User: The target is a winged helix-turn-helix domain-containing protein from Chloroflexia.

Target sequence: MARARAFDDEHQPASIAAATQSQTRWTDDEDAVLIERHDAHAYVLARELRRTLYSVRHRRDRLRRRGLLP

Starting nanobody, numbered sequentially along the chain: QVQLVESGGGLVQAGGSLRLSCTASGRTSSIAASAWFRQAPGKEREFLATVNWGNGRTYYMDSVKGRFTISRDKGKNTVYLQMDSLKPEDTAVYYCTARLVDSPGKIYWGQGTQVTVSS

Folding the sequences together gives this model.
Amino acid sequence: MARARAFDDEHQPASIAAATQSQTRWTDDEDAVLIERHDAHAYVLARELRRTLYSVRHRRDRLRRRGLLP
Amino acid sequence: QVQLVESGGGLVQAGGSLRLSCTASGRTSSIAASAWFRQAPGKEREFLATVNWGNGRTYYMDSVKGRFTISRDKGKNTVYLQMDSLKPEDTAVYYCTARLVDSPGKIYWGQGTQVTVSS
Repeated sequence: MARARAFDDEHQPASIAAATQSQTRWTDDEDAVLIERHDAHAYVLARELRRTLYSVRHRRDRLRRRGLLP
Repeated sequence: QVQLVESGGGLVQAGGSLRLSCTASGRTSSIAASAWFRQAPGKEREFLATVNWGNGRTYYMDSVKGRFTISRDKGKNTVYLQMDSLKPEDTAVYYCTARLVDSPGKIYWGQGTQVTVSS
């Protein structure tokens, strides 16, 4: 049944709208926050950093592949 | 804003120990977490360990787990890194950091302290 997906679809636009720096490059300080908070939920970090959920997930994956994030 | 000052670095023989201190001033009541990083010449900055300021929970990278211990003393506004069983590859500039509750995207950095481990 698609009711759970409808909730997610309803909230996606708000997540994107709240990402006021979605096109800016990631800074060294932001990377350090992701690394220090490696076990925080990506959605929490996205809201705090004003980035999209996908951008946070992708950046964490890149840091992990470089061996900088657990 | 917060200022951080590291101390305790120096020259030590392999197998020895050092204790680094990082004392915070300024908006210290707002500190959420502190961490230690290090950077050796020609290498990327490496995360080592973090401590939650409120509850004292810690995390360590595998490269230092079992040899390094991070801790904090809220009364002295100080975070520590106890480094035991030191190896020449631990030679680096060590940096402490602080993240404030009300500025989640910002990290404050100390100036760094040199640790040199001779064989």

Model: All structures and binding effects here are computed predictions, and none has been measured.

User: The first round changes the binder's Arg99 to Phe. In CDR3, the arginine forms a salt bridge with target Glu36 and lies against target Arg37, despite their like charges. What happens?

Model: The replacement is predicted to be strongly deleterious, with no reliable pose. Losing the salt bridge probably costs more than relieving the repulsion saves.

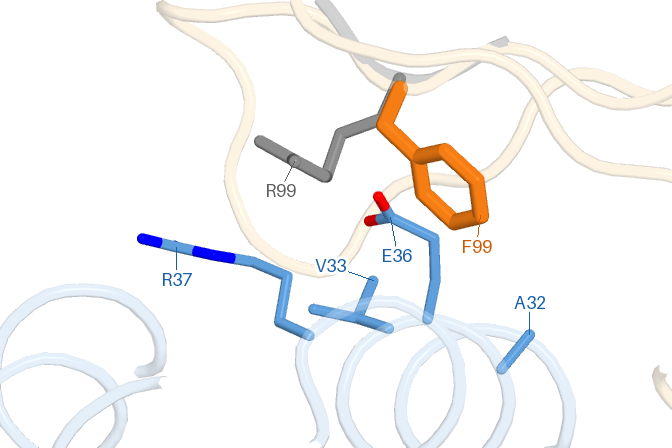
Arg99 to Phe, overlaid on the incumbent's pose near target Glu36 and Arg37, with the old side chain gray, the new one orange and target residues blue. Here and below, any dashes link polar atoms that lie close in one sampled model; the text goes by what most predictions agree on, which may be fewer bonds.

User: What about Ala35 to Asn with Tyr59 to Glu? Ala35, in CDR1, grazes target Glu36, while Tyr59, in CDR2, rests on target His38 and Pro70.

Model: This pair is far less likely to bind, by the model, and its placement is uncertain. Glutamate removes an aromatic surface and brings negative charge near target Asp39, but either replacement could be responsible.

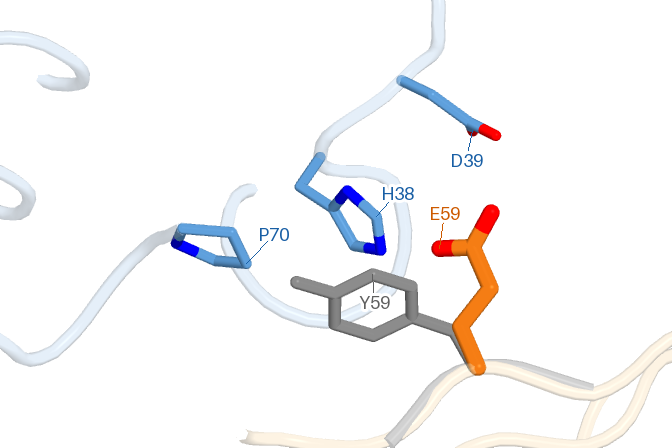
Tyr59 to Glu, overlaid near target His38, Asp39 and Pro70.

User: Thr50, in CDR2, hydrogen-bonds to target Glu36. How does Thr50 to Ile fare?

Model: The prediction is strongly deleterious, and no convincing complex emerges. Isoleucine has no hydroxyl, so it probably leaves the carboxylate short of a partner.

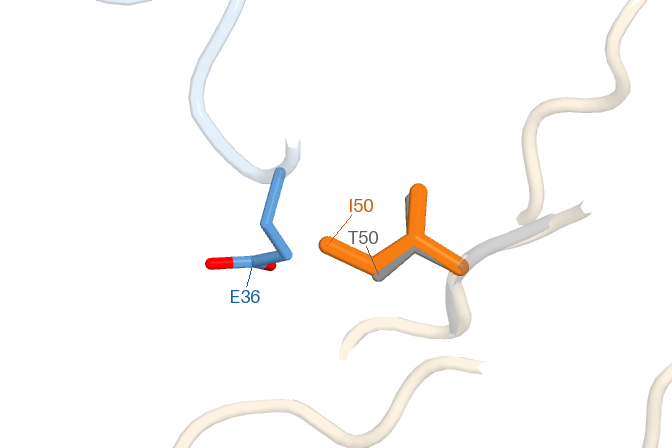
Thr50 to Ile, overlaid near target Glu36.

User: And Pro104 to Val? This CDR3 proline leans on target Glu48.

Model: It is predicted to be neutral, so the incumbent stays. Valine touches target Leu49 instead, and the binder's Lys106 gains a salt bridge with target Asp29. One small nonpolar side chain seems able to stand in for another.

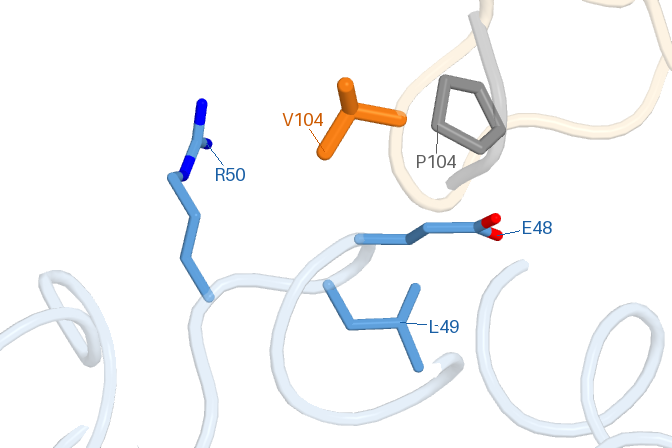
Pro104 to Val beside target Glu48, Leu49 and Arg50.

User: Its neighbor Gly105 only brushes target Val33 and Leu49. What does Gly105 to Asn do?

Model: By the model, the variant is less likely to bind. Its pose is unclear, but a polar amide may fit poorly against those nonpolar residues.

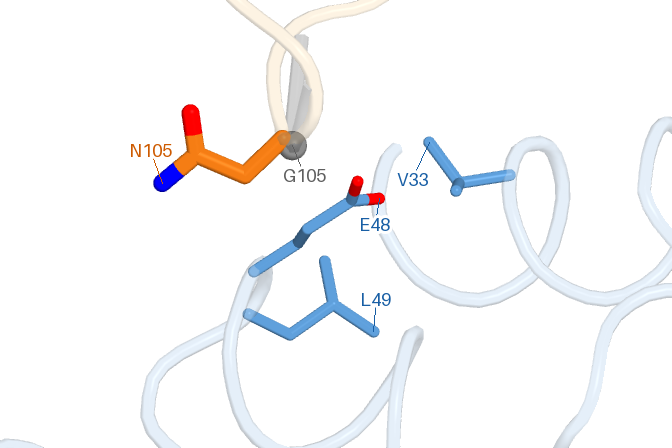
Gly105 to Asn beside target Val33, Glu48 and Leu49.

User: What about Pro104 to Asn, again at the contact with target Glu48?

Model: That is predicted to be strongly deleterious, without a dependable pose. Since valine is tolerated, the proline ring seems less important than having a compact, nonpolar residue.

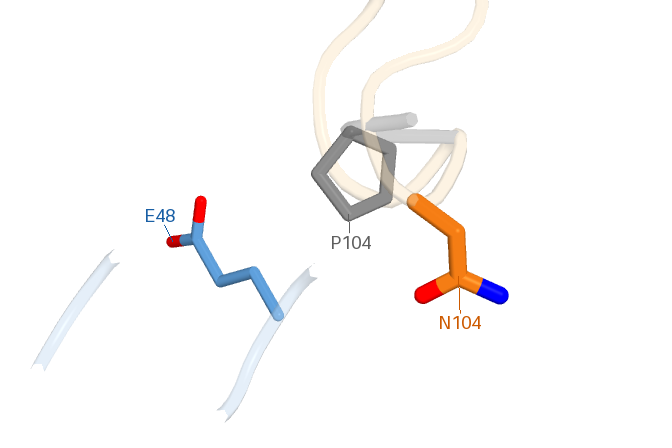
Pro104 to Asn, overlaid near target Glu48.

User: Ile107, in CDR3, sits against target Ala32 and Val33. How does Ile107 to Leu compare?

Model: The replacement is predicted to be beneficial, and this design becomes the incumbent. Leucine keeps both helix contacts and also reaches target Glu36. In the framework, Arg45 gains a hydrogen bond to the backbone of target Asp28, while Trp109 loses one to target Asp29. Branching farther from the backbone may let leucine fit the helix more closely.

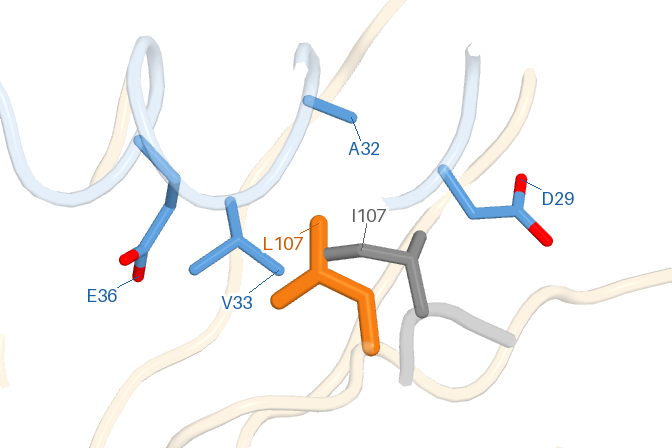
Ile107 to Leu beside target Asp29, Ala32, Val33 and Glu36.

User: Gly105 now lightly touches target Val33, Glu48 and Leu49. What comes of Gly105 to Glu?

Model: The variant is much less likely to bind, by the model, and has no trustworthy placement. Glutamate probably crowds this spot and may also repel target Glu48.

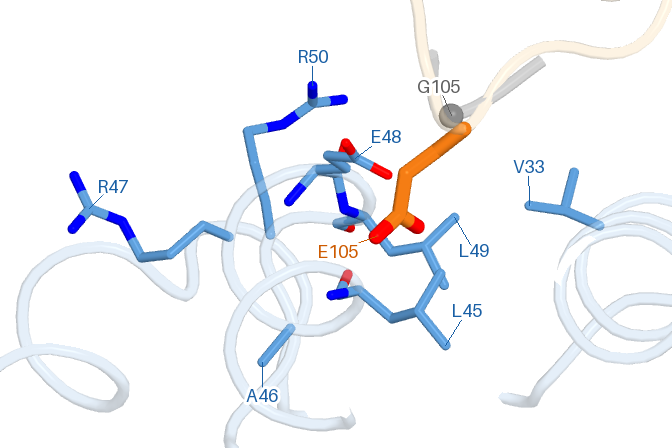
Gly105 to Glu, overlaid near target Val33, Glu48 and Leu49.

User: What about Thr50 to His, where threonine hydrogen-bonds to target Glu36?

Model: This is predicted to be beneficial and joins Leu107 in the incumbent. Histidine presses against target Glu36 and hydrogen-bonds to both its side chain and its backbone. The ring appears to add reach and surface while preserving the polarity that isoleucine lacks.

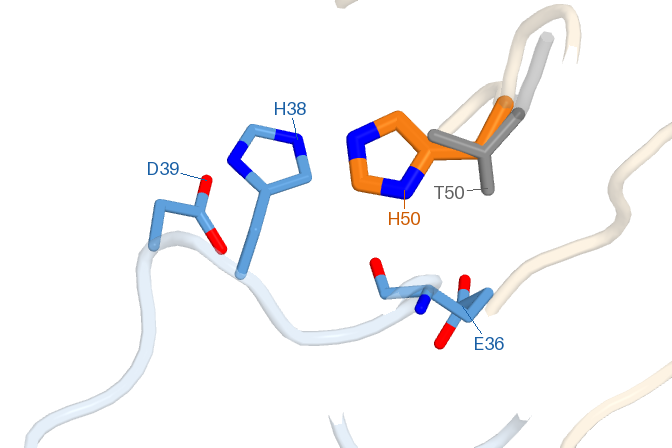
Thr50 to His beside target Glu36, His38 and Asp39.

User: The next round combines Arg99 to Leu with Gly105 to Ser. Arg99 pairs with target Glu36 and touches target Arg37, and Gly105 skims target Val33, Glu48 and Leu49. What is the result?

Model: Together they are predicted to be strongly deleterious, leaving the pose unresolved. The lost salt bridge is a plausible cause, as with phenylalanine, but serine may contribute too.

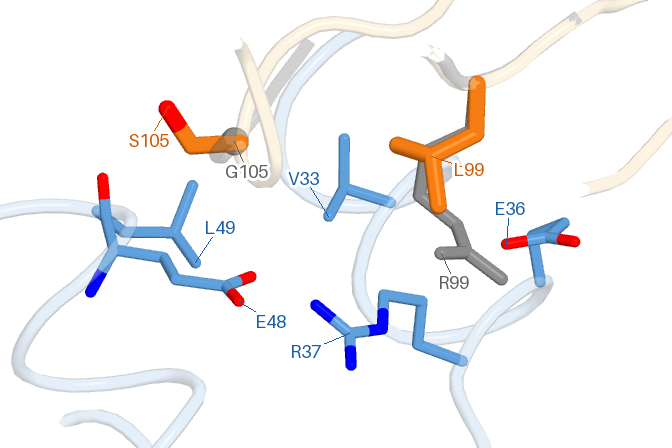
Arg99 to Leu and Gly105 to Ser, overlaid near target Val33, Glu36, Arg37, Glu48 and Leu49.

User: How about His50 to Val, given histidine's packing and hydrogen bonds with target Glu36?

Model: By the model, binding becomes less likely. Valine still touches target Glu36, and the binder's Arg99 now packs there too, but position 50 makes no hydrogen bonds. Packing alone apparently cannot make up for them.

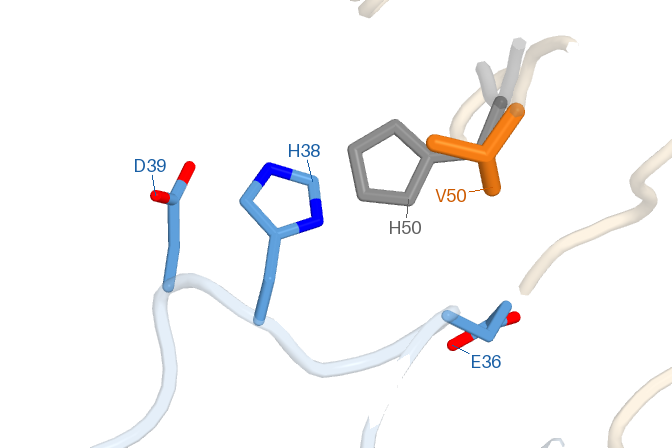
His50 to Val beside target Glu36, His38 and Asp39.

User: And Ala35 to Leu, where alanine has only slight contact with target Glu36?

Model: The predicted effect is strongly deleterious. Leucine and the binder's Ala33 both settle against target Glu36, but His50 loses its hydrogen bond to that side chain. Arg45 releases target Asp28, and Met61 slides from target Pro70 to Leu68. The extra bulk seems to push the interface out of register.

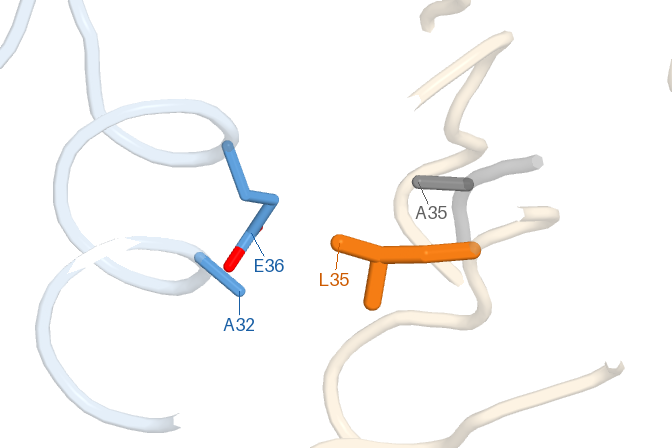
Ala35 to Leu beside target Ala32 and Glu36.

User: What about Ala33 to Arg with Gly54 to Ala? Ala33, in CDR1, just grazes target Glu36, and Gly54, in CDR2, has no lasting target contact.

Model: The pair is predicted to be beneficial, and both replacements enter the incumbent. Arg33 forms salt bridges with target Glu36 and Asp39 and hydrogen-bonds to the Glu36 backbone. His50 switches its hydrogen bonding to target His38, Arg99 packs against target Glu36, and the backbone of Pro104 bonds to target Arg37. Ala54 stays clear of the target. A positive charge between two acids is the likelier explanation, though this round cannot separate the replacements.

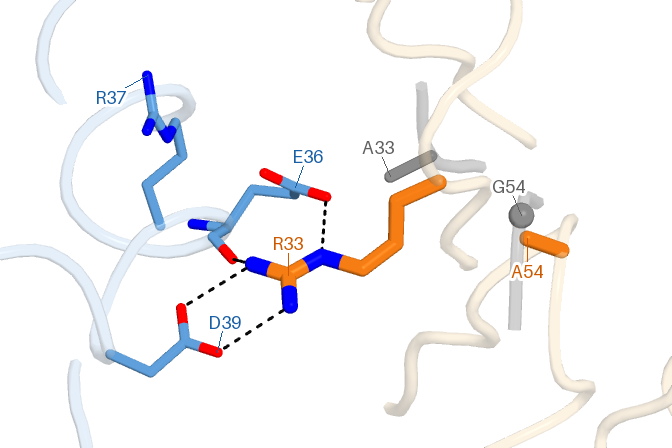
Ala33 to Arg and Gly54 to Ala, with target Glu36, Arg37 and Asp39.

User: With Arg33 bridging target Glu36 and Asp39, what does Arg33 to Tyr do?

Model: It makes the design far less likely to bind, by the model. Tyrosine scarcely meets target Glu36, His50 swings back from target His38 to Glu36, and Tyr59 leaves target Pro70. With Ala54 unchanged, this suggests that the arginine matters, and that a large polar ring cannot supply what its charge does.

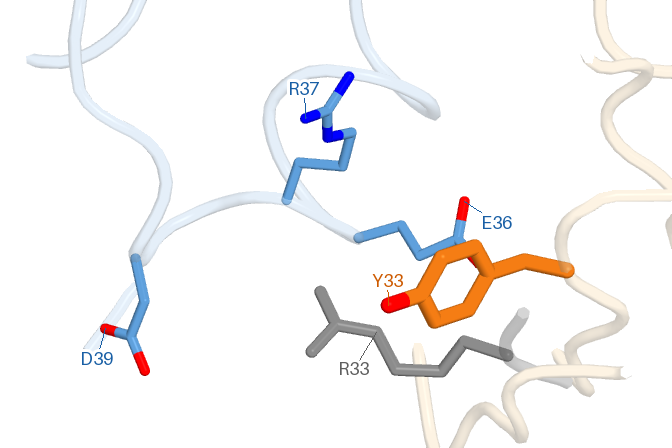
Arg33 to Tyr beside target Glu36, Arg37 and Asp39.

User: And Arg33 to Val with Val101 to Gly? The arginine holds those same two acids, while Val101, in CDR3, makes no steady target contact.

Model: This combination is predicted to be deleterious. Val33 packs on target Glu36 without salt bridges, and the hydrogen bonds from His50 to target His38 and from Pro104 to target Arg37 disappear. The missing charge probably hurts, although Gly101, also out of contact, could loosen the loop.

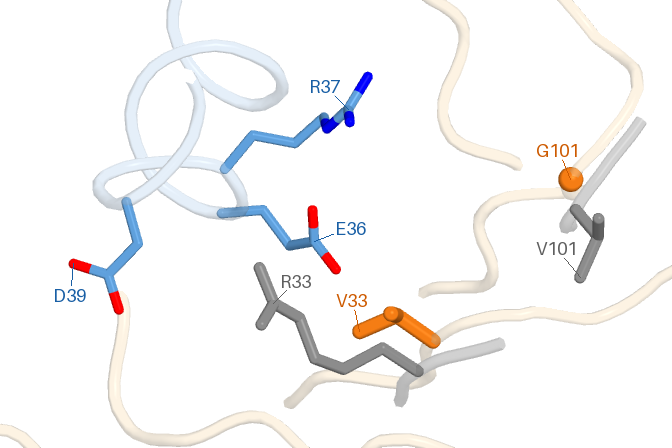
Arg33 to Val and Val101 to Gly, with target Glu36, Arg37 and Asp39.

User: His50 now hydrogen-bonds to target His38. How does His50 to Ser fare?

Model: The model rates it much less likely to bind. Serine makes no consistent target contact, though the binder's Arg33 adds packing against target Glu36. Serine is polar but probably too short, so this position seems to need reach as well.

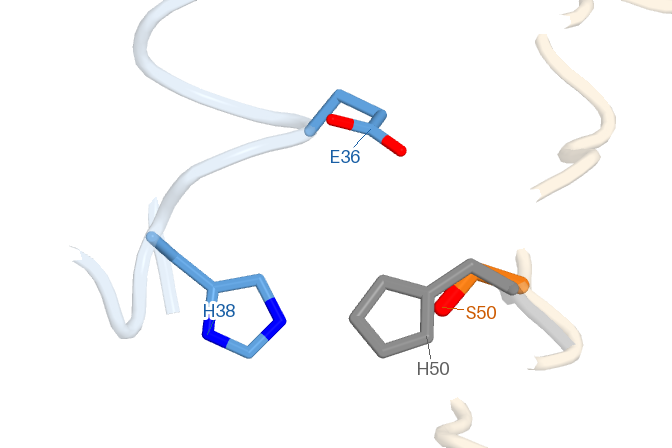
His50 to Ser beside target Glu36 and His38.

User: What about Gly105 to Ala, at the glancing contact with target Val33, Glu48 and Leu49?

Model: The prediction is neutral, and the incumbent keeps glycine. Alanine nestles against target Glu48 and Leu49. There seems to be room for a methyl group, though apparently not for asparagine or glutamate.

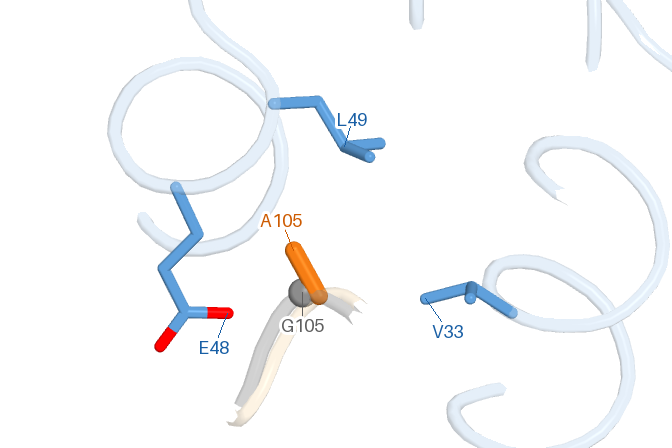
Gly105 to Ala beside target Val33, Glu48 and Leu49.

User: Which design is best overall?

Model: It carries Ala33 to Arg, Thr50 to His, Gly54 to Ala and Ile107 to Leu. By the model, it is far more likely to bind than the starting nanobody, and its interface is confidently predicted.

Final sequence: QVQLVESGGGLVQAGGSLRLSCTASGRTSSIARSAWFRQAPGKEREFLAHVNWANGRTYYMDSVKGRFTISRDKGKNTVYLQMDSLKPEDTAVYYCTARLVDSPGKLYWGQGTQVTVSS

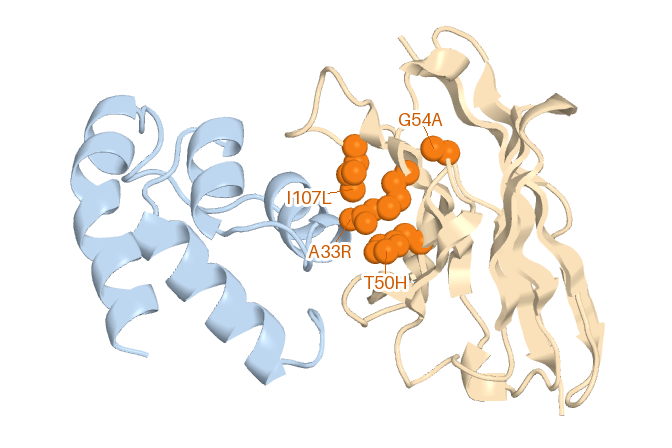
The whole final complex, with the target pale blue, the binder pale orange and side chains that differ from the start as orange spheres.

User: What does this target want from a binder?

Model: The predictions favor positive and hydrogen-bonding groups around target Glu36, His38 and Asp39. On the binder, that means arginine at 33 and 99, and a polar side chain with reach at 50, where histidine does best. Leucine at 107 suits the helix surface at target Ala32 and Val33. Near target Glu48 and Leu49, the model prefers proline or valine at binder position 104 and glycine or alanine at 105.

Tyr59 covers target His38 and Pro70, though it is never replaced alone. The framework supplies further predicted contacts that no round tests directly: Phe37, Phe47, Met61 and Trp109 provide packing, while Glu44 and Arg45 pair with target Arg66 and Asp29, respectively.

The predictions argue against uncharged replacements for the arginines at 33 and 99, serine or purely nonpolar residues at 50, bulk at 35, asparagine at 104, and larger polar or acidic side chains at 105.